# Antibody variants against flagellar assembly factor FliW

The target is FliW, a flagellar assembly factor from Bacillaceae. Its site combines a phenylalanine-rich hydrophobic patch with several acidic loops.

Target sequence: MIIKTKYHGETQIQEDQTIVFKNGLPGFTGEKKFVILPLSEDSPFVVLQSVQSEELAFIVASPFVFFKDYGFDLDETTVELLEIESAEDVEVMAILTIEEPFEKSTANLMAPIVVNRRKMLAKQVILHDSSYLTKQPIGGEAC

Starting antibody Fv: VH: QVQLVQSGAEVKKPGASVKVSCKASGYNFILYRMHWVRQAPGQGLEWMGYINPYNGKTKYNEKFKGKATMTSDTSASTAYMELSSLRSDDTAVYYCARDPLLSLPIDYWGQGTTVTVSS VL: DIVMTQSPSTLSASVGDRVTITCKASQSVYNGLAWYQQKPGKAPKLLISDASSLRSGVPSRFSGSGSGTEFTLTISSLQPDDFATYFCQQYYSGPLTFGQGTKLEIK

This is the structural model for those sequences.
């Protein structure tokens, strides 16, 4: 099918590329179907694009690119919702806020997106009891 | 402070090779591609290619395939460009320059390394 | 390869003048265009990205406009520090290509 996208114009996608948020995304509960699109060649940064809404897209990356010690426990409800059967099912993405200059950009480490890539199911998880930040700088020691 | 510090000027004879270094500091090295751009005397800027330190992949302008070799050492935050089989028309200033892995433009340049090839 | 053609190649102007430099692409680069300033013996400096977005710390007398195949850099009131060579560069598609440059000289 062809969808309208924020960064890629009209794009042909296959149904098996669609990631389903069964309960929607927090703040966007009607938005249940997303696709991952490349932003640039061989980049850790990709776009999580709504299938329905052209203007709804997030730049995301694995938080482990920036912080190798990042981690959290998945609760049982999330494991069941996402139909997770092994650790190999699990992929984690953080939503980025891109700034000018780029080194002022931040990652939301308090609200990671957890994806079961085998089942193509996802949920944004809120880490209420963590010390992780919603605007964690990713540029290292820029400035 | 973001810095790209290149190795010093080189004078070479035709047929020799040269390896220029570009030491990065003040930022996360693997989040940026490192480009190499040349500027011959009195000429404009010519893109030579890049190395992506995130995965080691390179891309070359077709004009420079076989002439230039781009590598990086992530542990040293340093990019390298080697030019082989030097000719007099390889005389130029060679810049390293970075861009974010986000399809954004080059935002910082090294000071340049002058390579002079004379018979 | 996408060819970037600047005009004029050389421009003579006085302090206080408004100047315009044009950059044309051989095919659409959408908004994937940057402008650089280069002074003699120095590396280029990024002025404008995404055709019209002014980089932090660049004086507001610099502005960029255009999209697709035709782009313009404008300096609204020249200052002595602005006499330099200016390059456009497309970053929409590889290989990255630069305009040949416009040398802005004092009249």
């Amino acid at each position: 099918m062809i969808i309208k996208t924020k960064y890629h114009g009209e794009t042909q996608i296959q149904e098996d590329q669609t990631i389903v948020f069964k309960n929607g995304l927090p703040g966007f509960t009607g938005e249940k179907k997303f696709v991952i699109l490349p932003l640039s060649e061989d980049s850790p940064f990709v776009v999580l694009q709504s299938v329905q809404s052209e203007e709804l897209a997030f730049i995301v990356a694995s938080p482990f690119v920036f912080f190798k010690d990042y981690g959290f426990d998945l609760d049982e409800t999330t494991v069941e919702l996402l139909e997770i059967e092994s650790a190999e099912d699990v992929e984690v993405m953080a939503i980025l806020t891109i700034e000018e200059p780029f080194e002022k950009s931040t990652a939301n480490l308090m609200a990671p997106i957890v994806v079961n890539r085998r089942k193509m199911l996802a949920k944004q998880v809120i880490l209420h009891d963590s010390s992780y930040l919603t605007k964690q700088p990713i540029g290292g020691e820029a400035c | 402070q973001v810095q790209l510090v290149q190795s010093g000027a080189e004078v070479k004879k035709p047929g020799a090779s040269v390896k220029v270094s570009c030491k990065a500091s003040g930022y996360n090295f693997i989040l940026y591609r490192m480009h190499w751009v040349r500027q011959a005397p009195g000429q404009g800027l010519e893109w030579m290619g890049y190395i992506n330190p995130y995965n080691g992949k390179t891309k070359y302008n077709e004009k420079f395939k076989g002439k230039a070799t781009m590598t990086s050492d992530t542990s040293a935050s340093t990019a390298y460009m080697e030019l082989s089989s030097l000719r007099s028309d390889d005389t130029a200033v060679y810049y390293c320059a970075r861009d974010p892995l986000l399809s954004l433009p080059i935002d910082y340049w090294g000071q340049g390394t002058t390579v002079t090839v004379s018979s | 390869d996408i060819v970037m053609t600047q005009s004029p190649s050389t421009l003579s102007a006085s302090v206080g003048d408004r100047v315009t430099i044009t950059c044309k692409a051989s095919q659409s680069v959408y908004n994937g265009l940057a402008w650089y300033q280069q002074k003699p013996g120095k590396a280029p400096k990024l002025l404008i990205s995404d055709a019209s977005s002014l980089r932090s710390g660049v004086p507001s007398r610099f502005s960029g406009s255009g999209s697709g195949t035709e782009f313009t850099l404008t300096i609204s009131s020249l200052q002595p520090d602005d006499f330099a060579t200016y390059f456009c560069q497309q970053y929409y598609s590889g290989p990255l290509t630069f305009g040949q440059g416009t040398k802005l000289e004092i009249k």

Binder residues are labelled VH or VL, unlabelled residues belong to FliW, and numbering runs sequentially along each chain. All structures and effects come from computation, not experiment. Each mutant is compared with the template, the best design up to that point.

## CDR-H3 and CDR-H1

Phenylalanine in place of VH Leu101, with leucine in place of VH Pro105, is predicted to strengthen binding. The ring keeps the packing against Ser43, Pro44 and Phe45 and reaches Asp42, although a backbone hydrogen bond to Ser40 goes. VH Arg33 gains hydrogen bonds to Ser40 and Glu41. VH position 105 makes no lasting contact either way but could influence loop shape. Both mutations enter the template.

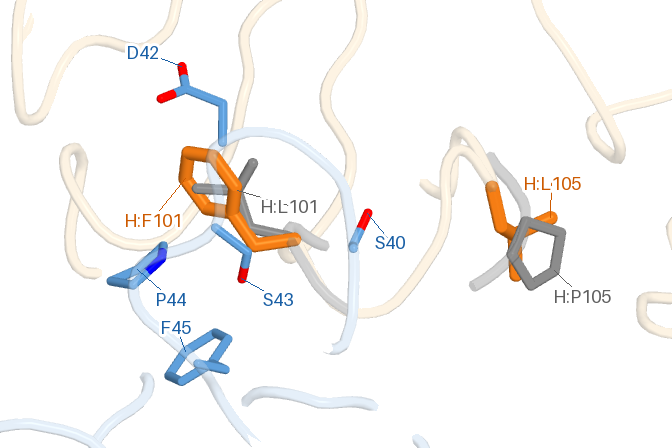
Phenylalanine at VH 101 and leucine at VH 105 with Asp42 to Phe45, showing old side chains in gray, new ones in orange and target residues in blue. Only one of the repeated predictions is pictured each time, with dashes for its possible hydrogen bonds; the discussion ignores those that don't recur across predictions.

With arginine in place of VH Ile30 and tryptophan in place of VH Tyr32, the mutant honestly looks like a step backward in the model. Tryptophan keeps Phe102 and adds Glu103. Arginine trades packing against Val65 for a hydrogen bond to its backbone and sits near Lys68, where repulsion may outweigh any gain.

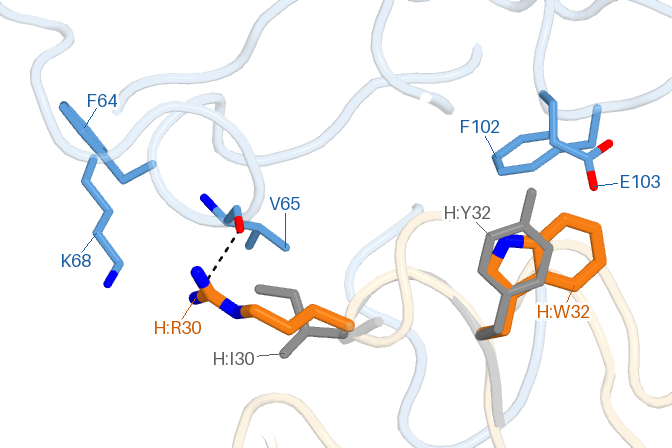
Arginine at VH 30 and tryptophan at VH 32, with Val65, Lys68, Phe102 and Glu103.

The variant with leucine in place of VH Ile30 and phenylalanine in place of VH Leu104 is predicted to bind far less tightly than the template. The new leucine lets go of Val65. The ring lies more fully against Glu41, but VH Tyr50 loses its own packing there, perhaps crowded out.

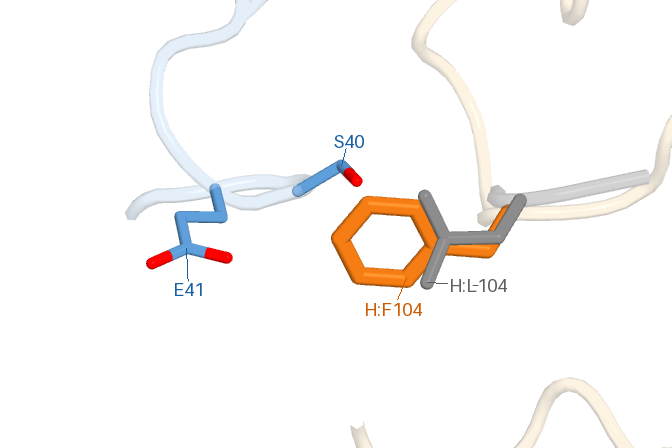
Phenylalanine in place of VH Leu104, with Ser40 and Glu41.

## CDR-H1 and CDR-L2

Glycine in place of VH Asn28, with tyrosine in place of VL Arg55, is expected to weaken binding. Backbone hydrogen bonds to Gly139 and Gly140 disappear, possibly because glycine loosens the loop. Tyrosine only grazes Glu100 and cannot replace arginine's salt bridge.

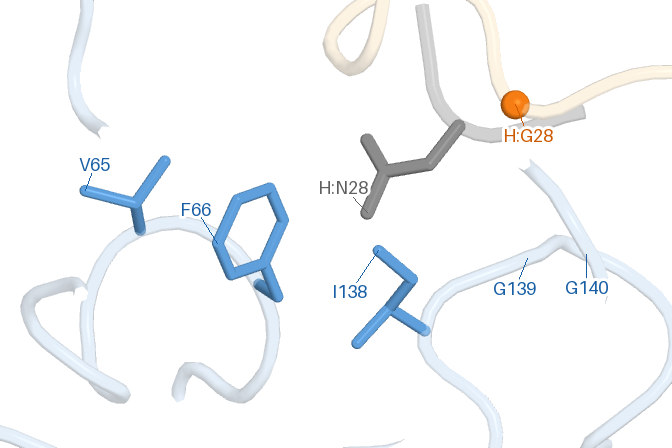
Glycine in place of VH Asn28, with Ile138, Gly139 and Gly140.

The mutant with arginine in place of VH Tyr32 and aspartate in place of VL Ser56 looks like a large predicted setback. It yields no reliable bound structure, so its contacts are unknown. The original residues touch Phe102 and Glu100 respectively, making both the lost ring and an acid beside Glu100 plausible causes.

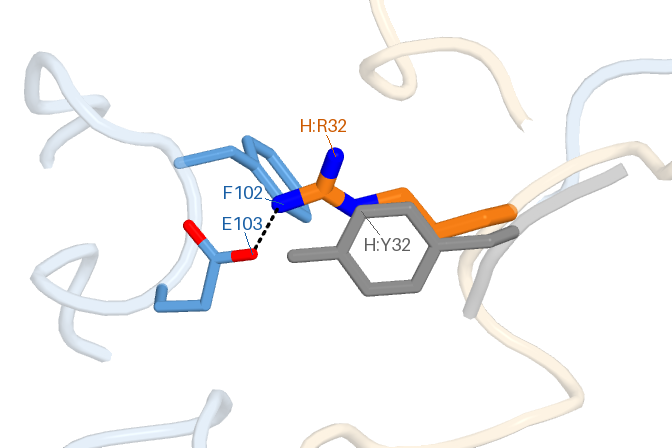
Arginine in place of VH Tyr32, with Phe102 and Glu103.

## The acidic rim and the hydrophobic patch

With valine in place of VH Asn52 and serine in place of VL Gly94, the complex is predicted to hold more tightly than the template's. Valine gives up a hydrogen bond to the Asp42 backbone, while VH Tyr50 gains packing on that residue. Serine hydrogen-bonds to Glu41, where glycine has no stable contact, and a small hydroxyl donor suits an acidic loop. Both mutations are carried forward.

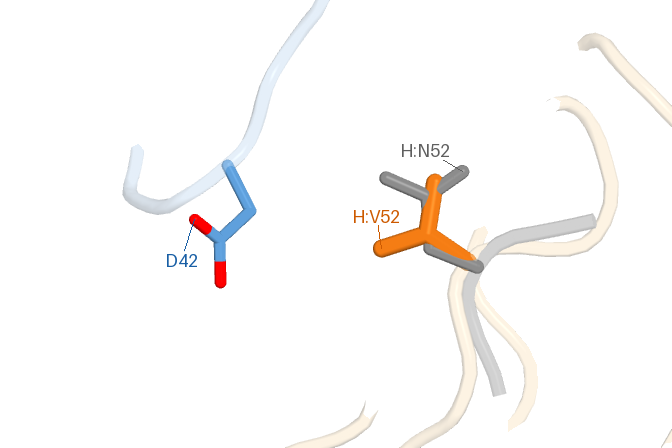
Valine in place of VH Asn52, with Asp42.

Histidine in place of VH Tyr27, with asparagine in place of VH Leu31, leaves predicted binding about unchanged. Histidine loosens the contact with Glu103. Asparagine keeps Phe66 but exchanges packing on Phe102 and Ile138 for a hydrogen bond to the Ile138 backbone. New packing by VH Val2 and VL Arg55 may help compensate. Neither mutation is kept.

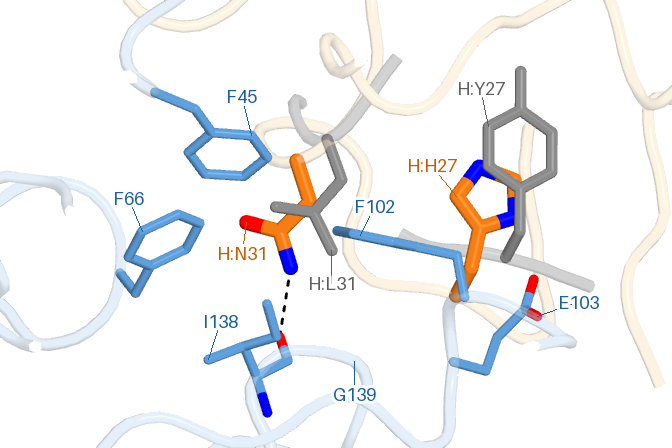
Histidine at VH 27 and asparagine at VH 31, with Phe66, Phe102, Glu103 and Ile138.

With arginine in place of VH Tyr32 and histidine in place of VH Ser103, the modelled mutant honestly looks like a long step backward. It cannot be placed on FliW with confidence. The original serine only brushes Ser40, and a second poor result with this arginine casts suspicion on it without isolating it.

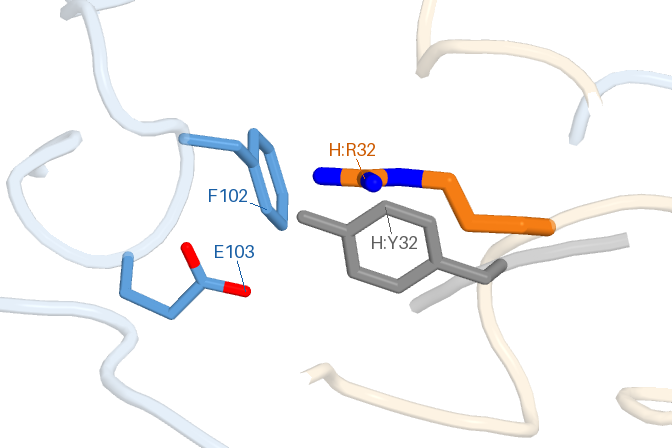
Arginine in place of VH Tyr32, with Phe102 and Glu103.

The variant with histidine in place of VH Arg33 and valine in place of VH Leu104 is computed to bind far less tightly. No dependable structure emerges. In the template, arginine hydrogen-bonds to Ser40 and the Glu41 backbone while leucine rests on Glu41, and the shorter replacements may not reach.

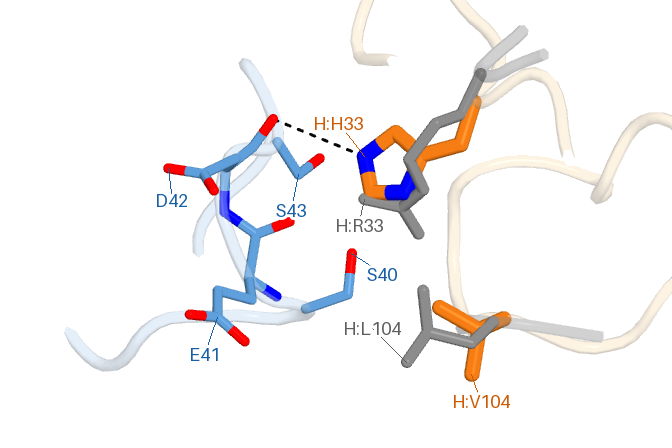
Histidine at VH 33 and valine at VH 104, with Ser40 to Ser43.

Phenylalanine in place of VH Tyr27, with glutamate in place of VL Ser93, is predicted to leave binding much as it is. The ring still lies against Glu103, suggesting that the hydroxyl is dispensable, and its backbone gains a hydrogen bond with Ala142. VL position 93 makes no steady contact in either form. The template stands.

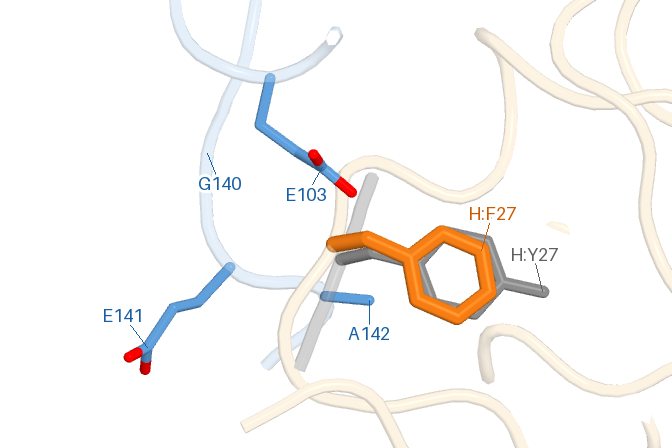
Phenylalanine in place of VH Tyr27, with Glu103 and Ala142.

The mutant with arginine in place of VH Tyr50 and glutamate in place of VH Arg98 looks much worse in the prediction, and its placement is uncertain. It removes a tyrosine that both packs and hydrogen-bonds with Glu41 and Asp42. It also reverses the charge of Glu103's salt-bridge partner, probably turning attraction into repulsion.

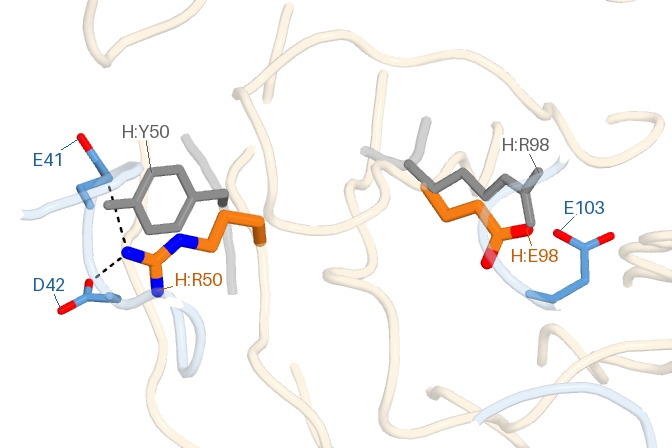
Arginine at VH 50 and glutamate at VH 98, with Glu41, Asp42 and Glu103.

With isoleucine in place of VH Leu102 and glycine in place of VL Ser94, the modelled complex is less tight than the template's. Isoleucine touches the same Leu39, Phe45, Ile98 and Phe102, and glycine still hydrogen-bonds to Glu41, now through its backbone. These similar contacts do not readily explain the drop.

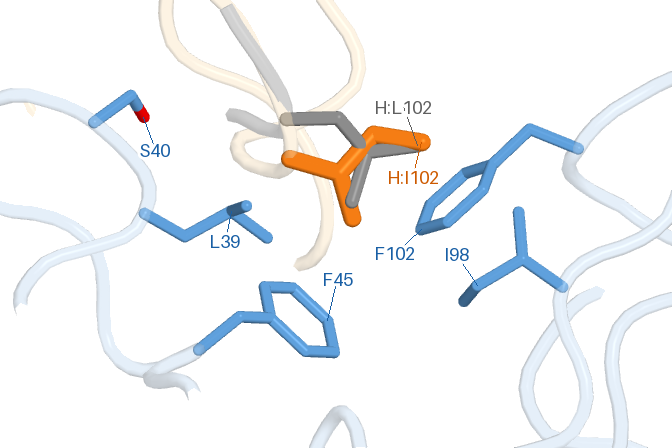
Isoleucine in place of VH Leu102, with Leu39, Phe45, Ile98 and Phe102.

Histidine in place of VH Lys57, with serine in place of VH Pro100, is predicted to weaken binding greatly, leaving no trustworthy structure. Mostly neutral histidine is unlikely to preserve lysine's salt bridge with Asp42. Serine lacks the ring that rests on Phe102 and probably stiffens CDR-H3.

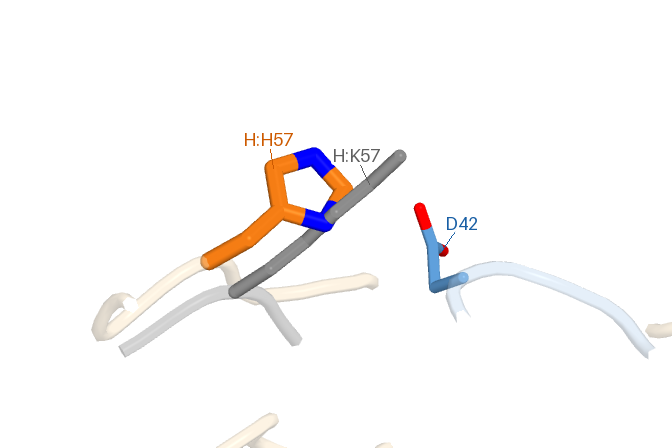
Histidine in place of VH Lys57, with Asp42.

## CDR-H1 beside Phe66 and Phe102

With tyrosine in place of VH Gly26 and lysine in place of VH Leu31, the mutant looks like a predicted step backward. Tyrosine merely skims Gly140 and Glu141. Lysine retains Phe66 and Ile138 and hydrogen-bonds to the latter's backbone, but loses Phe102. Asparagine here also loses Phe102, in a mutant that breaks even, so placing a charge among hydrophobic residues may be the added cost.

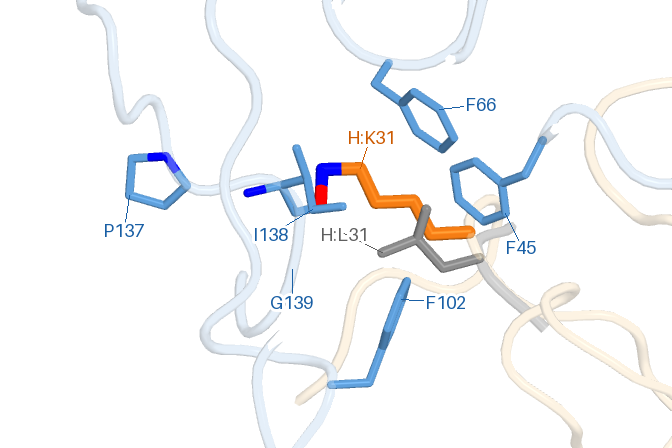
Lysine in place of VH Leu31, with Phe66, Phe102 and Ile138.

The variant with tryptophan in place of VH Leu31 and serine in place of VH Lys59 is predicted to bind more tightly than the template. The indole keeps Phe66, Phe102 and Ile138 and extends to Phe45, Phe67 and Gly139, while VH Asn28 and VH Tyr32 gain hydrogen bonds to the Gly139 backbone. Serine forfeits a salt bridge with Glu41. Filling the aromatic patch plausibly outweighs that loss, though neither mutation is tested alone. Both join the template.

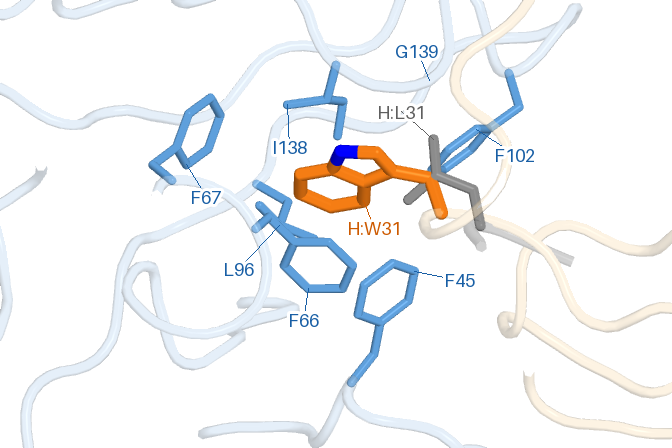
Tryptophan in place of VH Leu31, with Phe45, Phe66, Phe67, Phe102 and Ile138.

Serine in place of VH Tyr32, with tyrosine in place of VH Arg98, is expected to weaken binding sharply. Serine loses contact with Phe102 and Gly139, and the new tyrosine only grazes Glu103, with no salt bridge. VH Trp31 also slips off Phe67, Phe102 and Gly139, suggesting that one or both original residues help seat it.

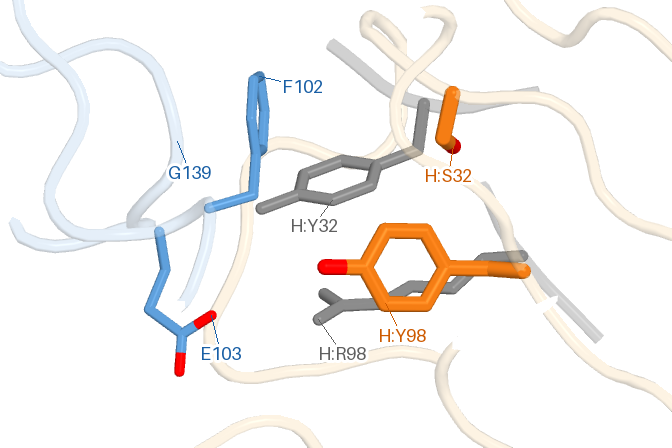
Serine at VH 32 and tyrosine at VH 98, with Phe102, Glu103 and Gly139.

## The whole interface

The best design carries VH Trp31, VH Val52, VH Ser59, VH Phe101, VH Leu105 and VL Ser94. Its predicted binding is far better than the starting design's, and its interface is modelled with confidence.

Final sequence: VH: QVQLVQSGAEVKKPGASVKVSCKASGYNFIWYRMHWVRQAPGQGLEWMGYIVPYNGKTSYNEKFKGKATMTSDTSASTAYMELSSLRSDDTAVYYCARDPFLSLLIDYWGQGTTVTVSS VL: DIVMTQSPSTLSASVGDRVTITCKASQSVYNGLAWYQQKPGKAPKLLISDASSLRSGVPSRFSGSGSGTEFTLTISSLQPDDFATYFCQQYYSSPLTFGQGTKLEIK

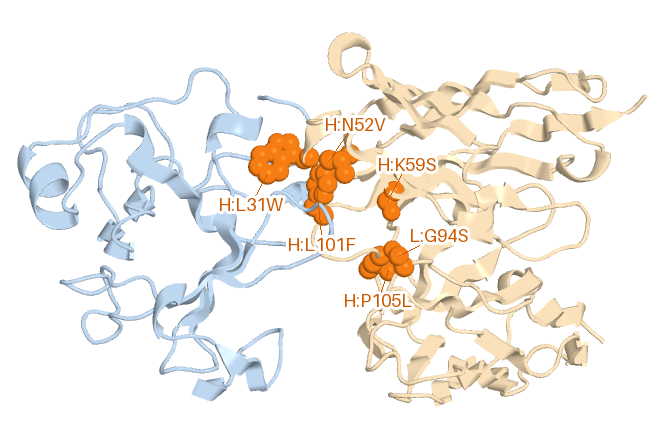
The final complex, with FliW in pale blue, the binder in pale orange and side chains that differ from the start as orange spheres.

The predictions favor broad nonpolar coverage of FliW's hydrophobic patch: tryptophan at VH 31, tyrosine at VH 32, and proline, phenylalanine and leucine at VH 100 to 102, with VH Ile30 and VH Tyr54 at the edge.

Around the patch, they favor partners for the acids. VH Lys57 pairs with Asp42, VH Arg98 with Glu103 and VL Arg55 with Glu100, while VH Arg33, VH Tyr50 and VL Ser94 hydrogen-bond to the Ser40 to Asp42 stretch. Not every salt bridge appears necessary, since the best design does without the one at VH 59.

The predictions discourage positive charge at VH 30 to 32, acids facing Glu100 or Glu103, a bulky ring at VH 104, and shrinking VH Tyr32, VH Arg33 or VH Asn28. Because every mutant carries two mutations, these single-position preferences remain inferences.